Designing a minibinder for a bacterial polymerase beta domain protein

The target is a bacterial protein annotated as "Polymerase, beta domain protein region protein".

Target sequence: MISKEVLNEVKNRLIATYNPIAIYLFGSYAWGSPTKDSDLDLLIVVDQSEEKSYKRPIAGYKALRGLDISKDIIIYTKKEFDSKTNDVSTLGYKIKKDGKVLYARA

Starting binder sequence: LFNEKIRRLIERARASKSPREKGRLLKQIIREISRAVEAAGPPNPDELFDRLVAEAFRLAGVKEDDDYDPLANQ

Co-folded model of the target and the binder:
């Protein structure tokens, strides 16, 4: 179980790191029954990125160090996220449908 | 240098013929290195993390100009 205080800190650190459009929770914390060992599955949506997709999570792992949580971090651009939510077989579609919004920019 | 799980992921990434699969494996490698660095608790964890990621990518055959992102063709 992850406390509301820890989740809020995760949100704040990721906002500071990525200046995102949105942060979604997915996996067991969104649609399952999380255990102590469950990953906090995070999708961060950003306006644009100059980094190759597989490198984007590095900054997030650094930012969340010390919170004593298991985490899995994925970064999509808005364009990538929109393209993935149109295909019902993708993780992006499931996150859009069943994910929990941790943060959304106004 | 790397635990067994990370070594197996590196081997799989190096052998992968699919840019999408390789990109997925590279993300898993980063995640597992982050876990290992956090568990070890070194004095300069960000520096160690960067060095281990760079070494893992080298061993996995990552080329500077290649894009292994499954989303690259979207």
């Amino acid at each position: 179980m992850i406390s509301k205080e820890v989740l809020n800190e995760v949100k704040n650190r990721l906002i500071a790191t990525y200046n995102p459009i949105a942060i979604y929770l997915f996996g067991s914390y969104a649609w399952g029954s999380p255990t102590k060992d469950s990953d906090l599955d995070l999708l961060i949506v950003v306006d644009q990125s100059e980094e190759k997709s597989y490198k984007r999570p590095i900054a997030g792992y650094k930012a969340l160090r010390g919170l004593d949580i298991s985490k899995d971090i994925i970064i999509y651009t808005k364009k990538e996220f929109d393209s993935k939510t149109n295909d019902v077989s993708t993780l992006g579609y499931k996150i859009k449908k069943d994910g929990k919004v941790l943060y959304a920019r106004a | 240098l790397f635990n067994e799980k990370i070594r197996r992921l590196i081997e799989r990434a190096r052998a992968s013929k699919s840019p999408r699969e390789k990109g997925r494996l590279l993300k898993q490698i980063i995640r597992e290195i982050s876990r290992a660095v956090e568990a070890a608790g070194p004095p300069n964890p960000d520096e160690l993390f960067d060095r281990l990621v760079a070494e893992a990518f080298r061993l996995a055959g990552v080329k500077e100009d290649d894009d292994y992102d499954p989303l690259a063709n979207q």

All structures and binding outcomes here are computed predictions, with no experimental measurements behind them.

In the starting binder, our first baseline, L26 in helix 2 rests against target Y54, and F49 in helix 3 against target I58, Y61 and K62. Do L26V and F49I bring about stronger predicted binding?

No, predicted binding weakens. V26 still meets target Y54, but I49 keeps only target K62, and two loop backbone hydrogen bonds to target K52 disappear. Isoleucine may cover this patch poorly, though either substitution could be responsible.

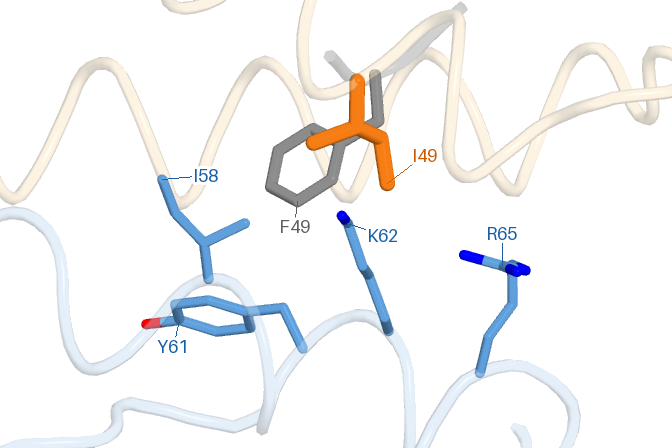
F49I beside target I58, Y61, K62 and R65, with the old side chain gray, the new one orange and target residues blue. The close-ups each come from a single predicted structure, whose polar contacts are dashed; the description keeps to bonds found in a majority of the models.

In helix 3, binder D46 touches target K62 and pairs with target R65, while F49 covers the target's I58, Y61 and K62 patch. Is D46Q with F49M a predicted upgrade?

No, it's a sideways move, and the baseline stays. Q46 hydrogen-bonds to target R65 and the K62 backbone, while M49 only grazes the patch. The new bonds may offset looser packing.

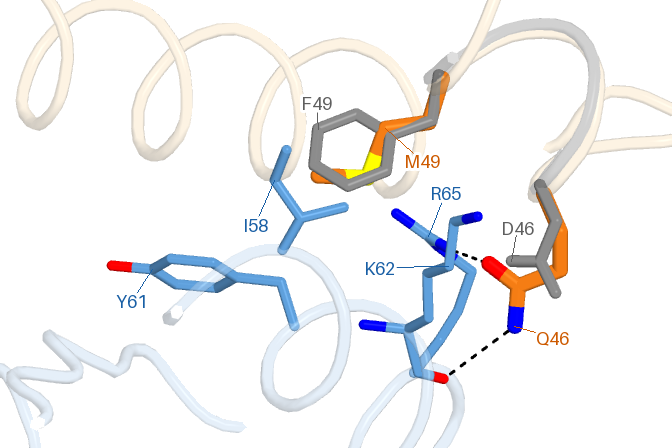
F49M and D46Q beside target I58, Y61, K62 and R65.

Binder E38 in helix 2 forms a salt bridge with target K71, and F57 in helix 3 lies against target Y54 and K55. What is the expected affinity change for E38Q with F57W?

A decrease. Q38 hydrogen-bonds to target K71 and the L67 backbone, W57 keeps only target Y54, and two loop bonds to target K52 vanish. Losing the charge pair may hurt, as may the bulkier ring.

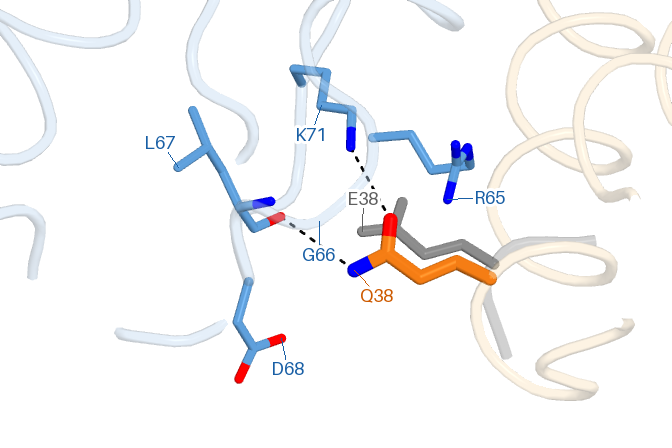
E38Q among target R65, L67, D68 and K71.

Binder S34 in helix 2 touches target Y61. In the terminal loop, D69 grazes target S53, L71 lies against target Y76, E80 and K84, and Q74 has no steady partner. Could S34W, D69Y, L71Q and Q74N give the target a stronger partner?

No, a weaker one is predicted. W34 spreads over target Y61, K62 and R65, Y69 meets target E80, Q71 only brushes target K84, and N74 stays free. Binder F49 loses target Y61, suggesting that tryptophan competes for that surface.

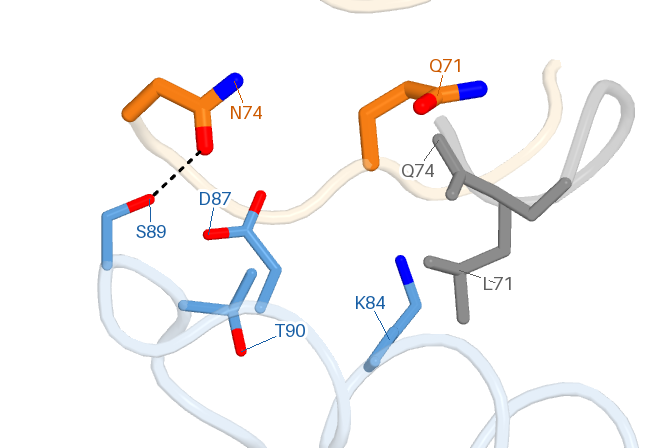
L71Q and Q74N near target K84, D87, S89 and T90, with the old binder laid onto the new pose.

Binder R31 in helix 2 touches target Y61 and pairs with target D72, while loop residue L71 meets target Y76, E80 and K84. Do R31K and L71P strengthen binding?

Yes, stronger binding is predicted, and this design becomes the baseline. K31 keeps arginine's contacts and adds a salt bridge to target D39. P71 only brushes target K84, and binder E64 loses its bond to target K52. Engaging both acids plausibly helps, though proline may also steady the loop.

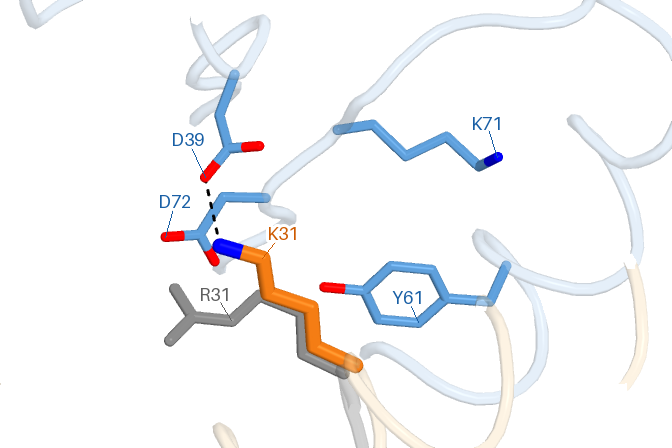
R31K among target D39, Y61, K71 and D72.

Binder V37 in helix 2 grazes target R65, and P45 in helix 3 rests on it. In the loop, Y68 lies against target Y54 and A72 brushes target K84. Are V37R, P45A, Y68K and A72G an upgrade?

No, they are a predicted downgrade. R37 and A45 keep similar contacts, but K68 and G72 have no steady partners, and the binder shifts. Removing the ring beside target Y54 is one likely cost.

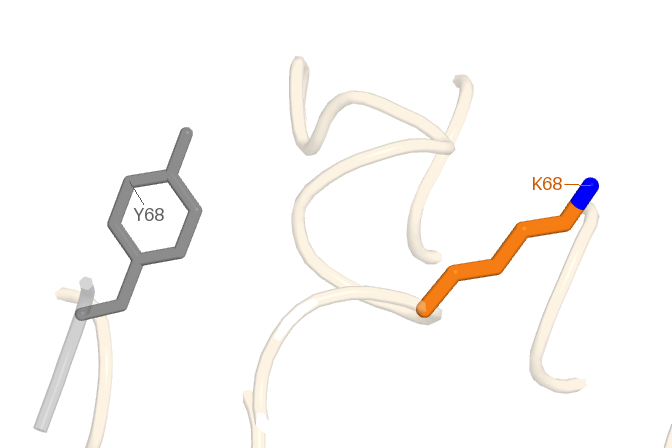
Y68K, with the old binder laid onto the new pose and no target residue close enough to draw.

On the binder's helices, L26 touches target Y54, S34 target Y61, F49 the patch around target I58, and F57 target Y54 and K55. What affinity change is expected from L26Y, S34R, F49I and F57M?

A large decrease. No reliable bound arrangement emerges, so there are no new contacts to interpret. Changing so much of the packing surface together may spoil the fit.

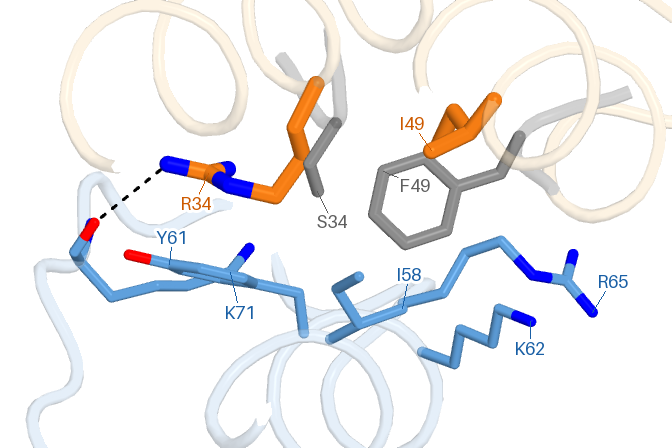
S34R and F49I with target I58, Y61, K62, R65 and K71.

In the binder's loop, the D65 backbone hydrogen-bonds to target K52, and A72 brushes target K84. Would D65T and A72I make a stronger partner than the baseline?

No, an equivalent one is predicted, and neither is kept. T65 loses the hydrogen bond, and I72 still only brushes target K84. That backbone bond appears dispensable here.

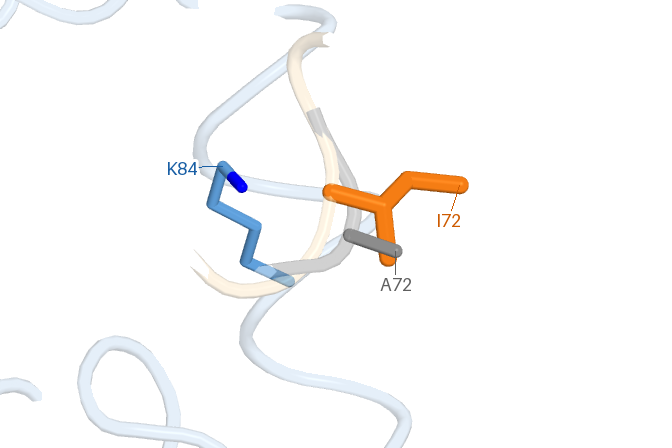
A72I beside target K84.

Binder L26 sits against target Y54, and F49 spans target I58, Y61 and K62. Do the helix substitutions L26F and F49I bring about stronger binding?

No, modelled binding weakens. F26 retains target Y54, while I49 again reaches only target K62. The repeat suggests that a short, branched side chain suits position 49 poorly, although F49I is never tested alone.

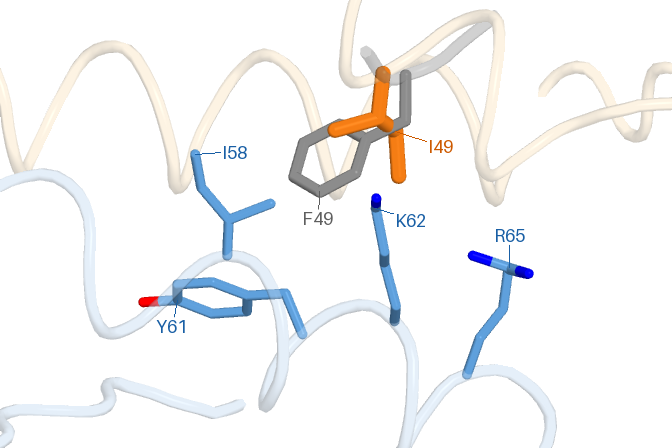
F49I beside target I58, Y61, K62 and R65.

Along helix 2, binder S34 touches target Y61, R35 pairs with target D39, and E38 engages target R65, G66 and K71. Binder F49 covers its usual patch. Are S34P, R35L, E38R and F49N an upgrade?

No, they are a steep predicted downgrade. P34 touches target Y61 and R65, L35 has no steady partner, R38 lies against target R65 and D68, and N49 keeps only target K62. Lost salt bridges probably contribute, and proline may strain the helix.

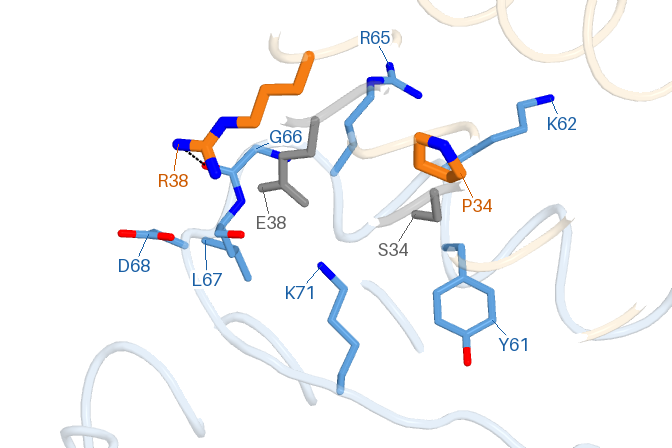
E38R and S34P near target Y61, R65, D68 and K71.

In helix 2, binder K27 rests on target Y54 and S34 on target Y61. What is the expected affinity change for K27H with S34N?

An increase, making this the new baseline. H27 hydrogen-bonds to target D72 and touches target I74, while N34 keeps target Y61 and hydrogen-bonds to target R65. The binder shifts, bringing its E38 into a salt bridge with target R65 and its V62 against target Y54. This wider polar network may explain the pair's gain.

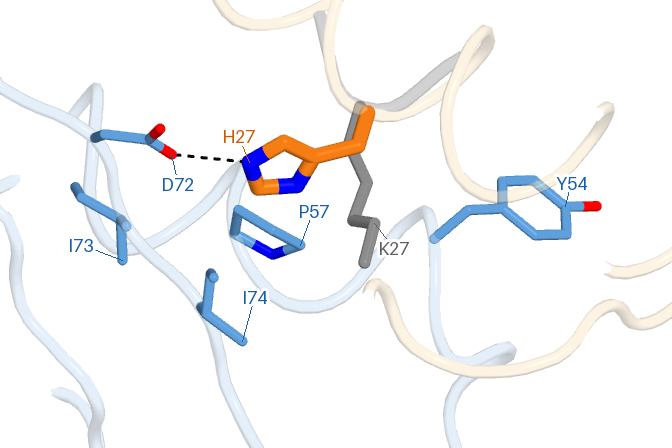
K27H among target Y54, P57, D72, I73 and I74.

In the binder's loops, S16 and N44 have no steady target contact, Y68 touches target Y54 and bonds through its backbone to target S53, and D69 grazes that serine. Could S16T, N44S, Y68F and D69P give the target a stronger partner?

Yes, a stronger one is predicted, and all four join the baseline. Their contacts are essentially unchanged and do not explain the gain. Proline might stiffen the loop, and the tyrosine hydroxyl seems unnecessary.

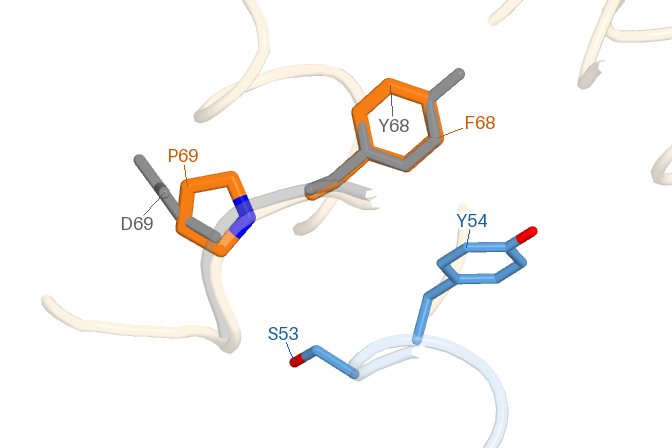
Y68F and D69P beside target S53 and Y54.

Binder N34 in helix 2 touches target Y61 and hydrogen-bonds to target R65, while loop residue D66 skims target K52 and Y54. Do N34T and D66W strengthen binding?

No, predicted binding weakens sharply. T34 keeps only target Y61, and W66 remains peripheral. Binder H27 rearranges its contacts, and E38 loses its salt bridge to target R65. Threonine may be too short to support the network around that arginine.

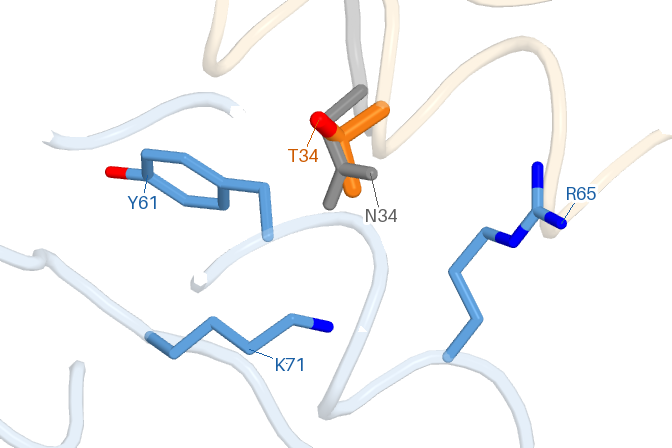
N34T beside target Y61, R65 and K71.

Binder E38 in helix 2 pairs with target R65 and K71. In the loop, D67 engages target K52 and S53, P70 touches target S53, Y76 and E80, and A72 shares a backbone hydrogen bond with target L91. Are E38S, D67N, P70L and A72R an upgrade?

No, a downgrade is predicted. S38 offers only a hydrogen bond to target R65, and N67 keeps only target K52. L70 preserves proline's contacts, while R72 trades the backbone bond for packing against target I74 and L91. The missing salt bridges are a plausible cause.

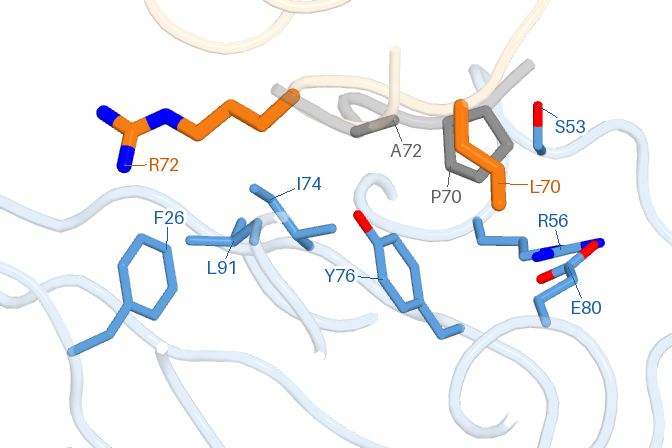
P70L and A72R near target S53, I74, Y76, E80 and L91.

Binder P45 in helix 3 rests on target R65, while loop residue D67 touches target K52 and hydrogen-bonds to the target's S53 backbone. What affinity change is expected from P45E with D67L?

A large decrease. E45 gains a salt bridge to target R65, but L67 merely grazes target K55, and binder V62 and F68 both leave target Y54. Leucine's side chain cannot hydrogen-bond, which may unseat the loop.

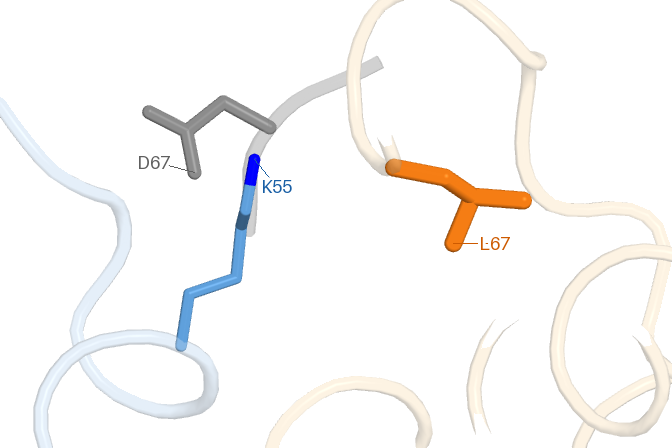
D67L near target K55, with the old binder laid onto the new pose.

Binder L26 in helix 2 and F68 in the loop both touch target Y54, with F68 also bonding to target S53. Binder D66 skims target K52 and Y54, and P69 target S53. Would L26A, D66L, F68W and P69K make a stronger partner?

No, a much weaker one is predicted. A26 retains target Y54, but W68 only brushes target K52, and L66 and K69 have no steady partners. Binder D67 and P70 lose contacts too, suggesting that the altered loop no longer fits.

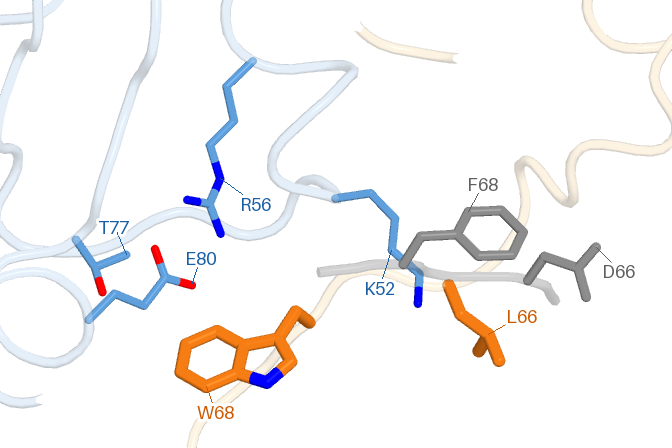
F68W and D66L near target K52, R56, T77 and E80, with the old binder laid onto the new pose.

Binder R14 in helix 1 has no steady target contact, and loop residue A72 bonds backbone to backbone with target L91. Do R14K and A72S bring about stronger binding?

No, predicted binding roughly matches the baseline, which stays. K14 remains free, S72 keeps the bond and touches target K84, and binder P70 loses target E80. A backbone bond can presumably accommodate either small side chain.

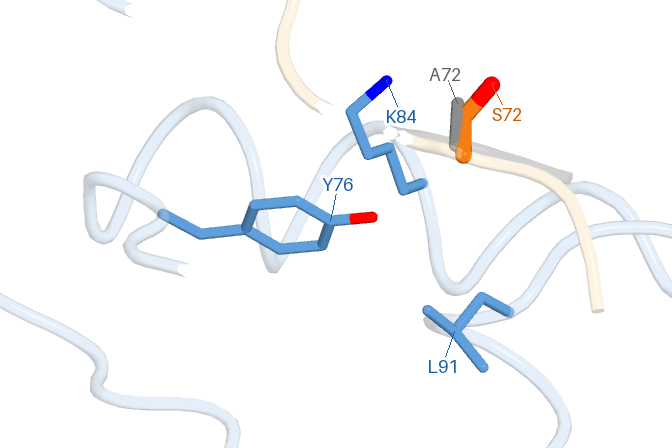
A72S beside target Y76, K84 and L91.

In helix 2, binder L26 touches target Y54 and E38 pairs with target R65 and K71. In the loop, the D65 backbone bonds to target K52, and D66 skims target K52 and Y54. Are L26V, E38R, D65N and D66E an upgrade?

No, they are a large predicted downgrade. V26 and E66 keep similar contacts, N65 loses the bond, and R38 pairs with target D68 instead. Since losing the bond at 65 was tolerated earlier, charge reversal beside two basic target residues is a likelier cause.

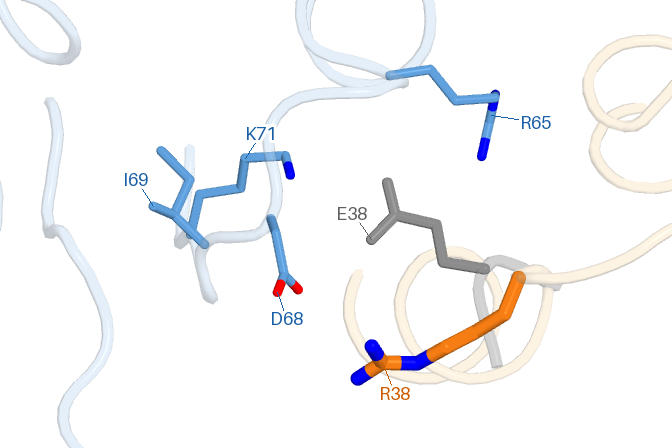
E38R among target R65, D68, I69 and K71.

In helix 3, binder D46 engages target K62 and R65, and F49 covers target I58, Y61 and K62. In the loop, D66 skims target K52 and Y54, and F68 holds target S53 and Y54. What affinity change is expected from D46N, F49E, D66N and F68E?

A large decrease. The binder shifts, with N46 hydrogen-bonding to target R65 and E49 leaving the patch to pair with that arginine. N66 has no steady partner, and E68 only grazes target K55. Replacing both rings with charges probably sacrifices too much nonpolar packing.

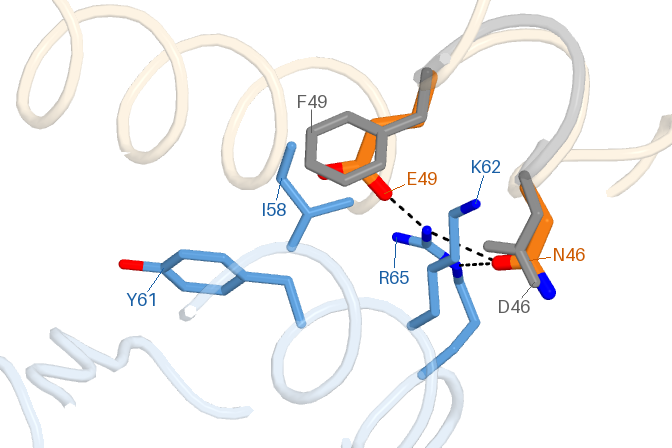
F49E and D46N beside target I58, Y61, K62 and R65.

The best design overall carries S16T, K27H, R31K, S34N, N44S, Y68F, D69P and L71P. It is predicted to bind far better than the starting binder, with a confidently modelled interface.

Final binder sequence: LFNEKIRRLIERARATKSPREKGRLLHQIIKEINRAVEAAGPPSPDELFDRLVAEAFRLAGVKEDDDFPPPANQ

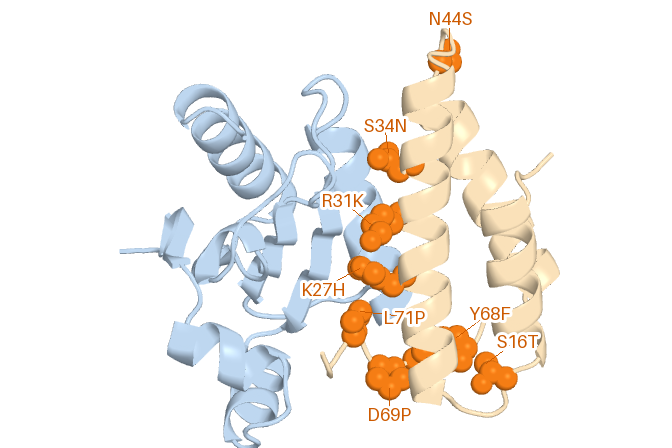
The final complex, with the target pale blue, the binder pale orange and side chains that differ from the start as orange spheres.

What does this target want from a binder? Substitutions always came in groups, so individual preferences are inferences. The predictions favor nonpolar packing from binder L26, F57, V62 and F68 around target Y54, and from binder I30 and F49 over target I58 and Y61. Beside this, they favor complementary polar groups: binder H27, K31 and R35 facing the target acids D39 and D72, and binder N34, E38, D46 and D50 facing the basic cluster of target K62, R65 and K71.

In the binder's loop, they favor a hydrogen-bonding aspartate at 67, a phenylalanine-sized ring at 68 and prolines from 69 to 71. Designs fare worse in prediction when they remove the acid at 38 or 67, put isoleucine, asparagine or glutamate at 49, place a charge or tryptophan at 68, or give 34 a bulky residue, threonine or proline.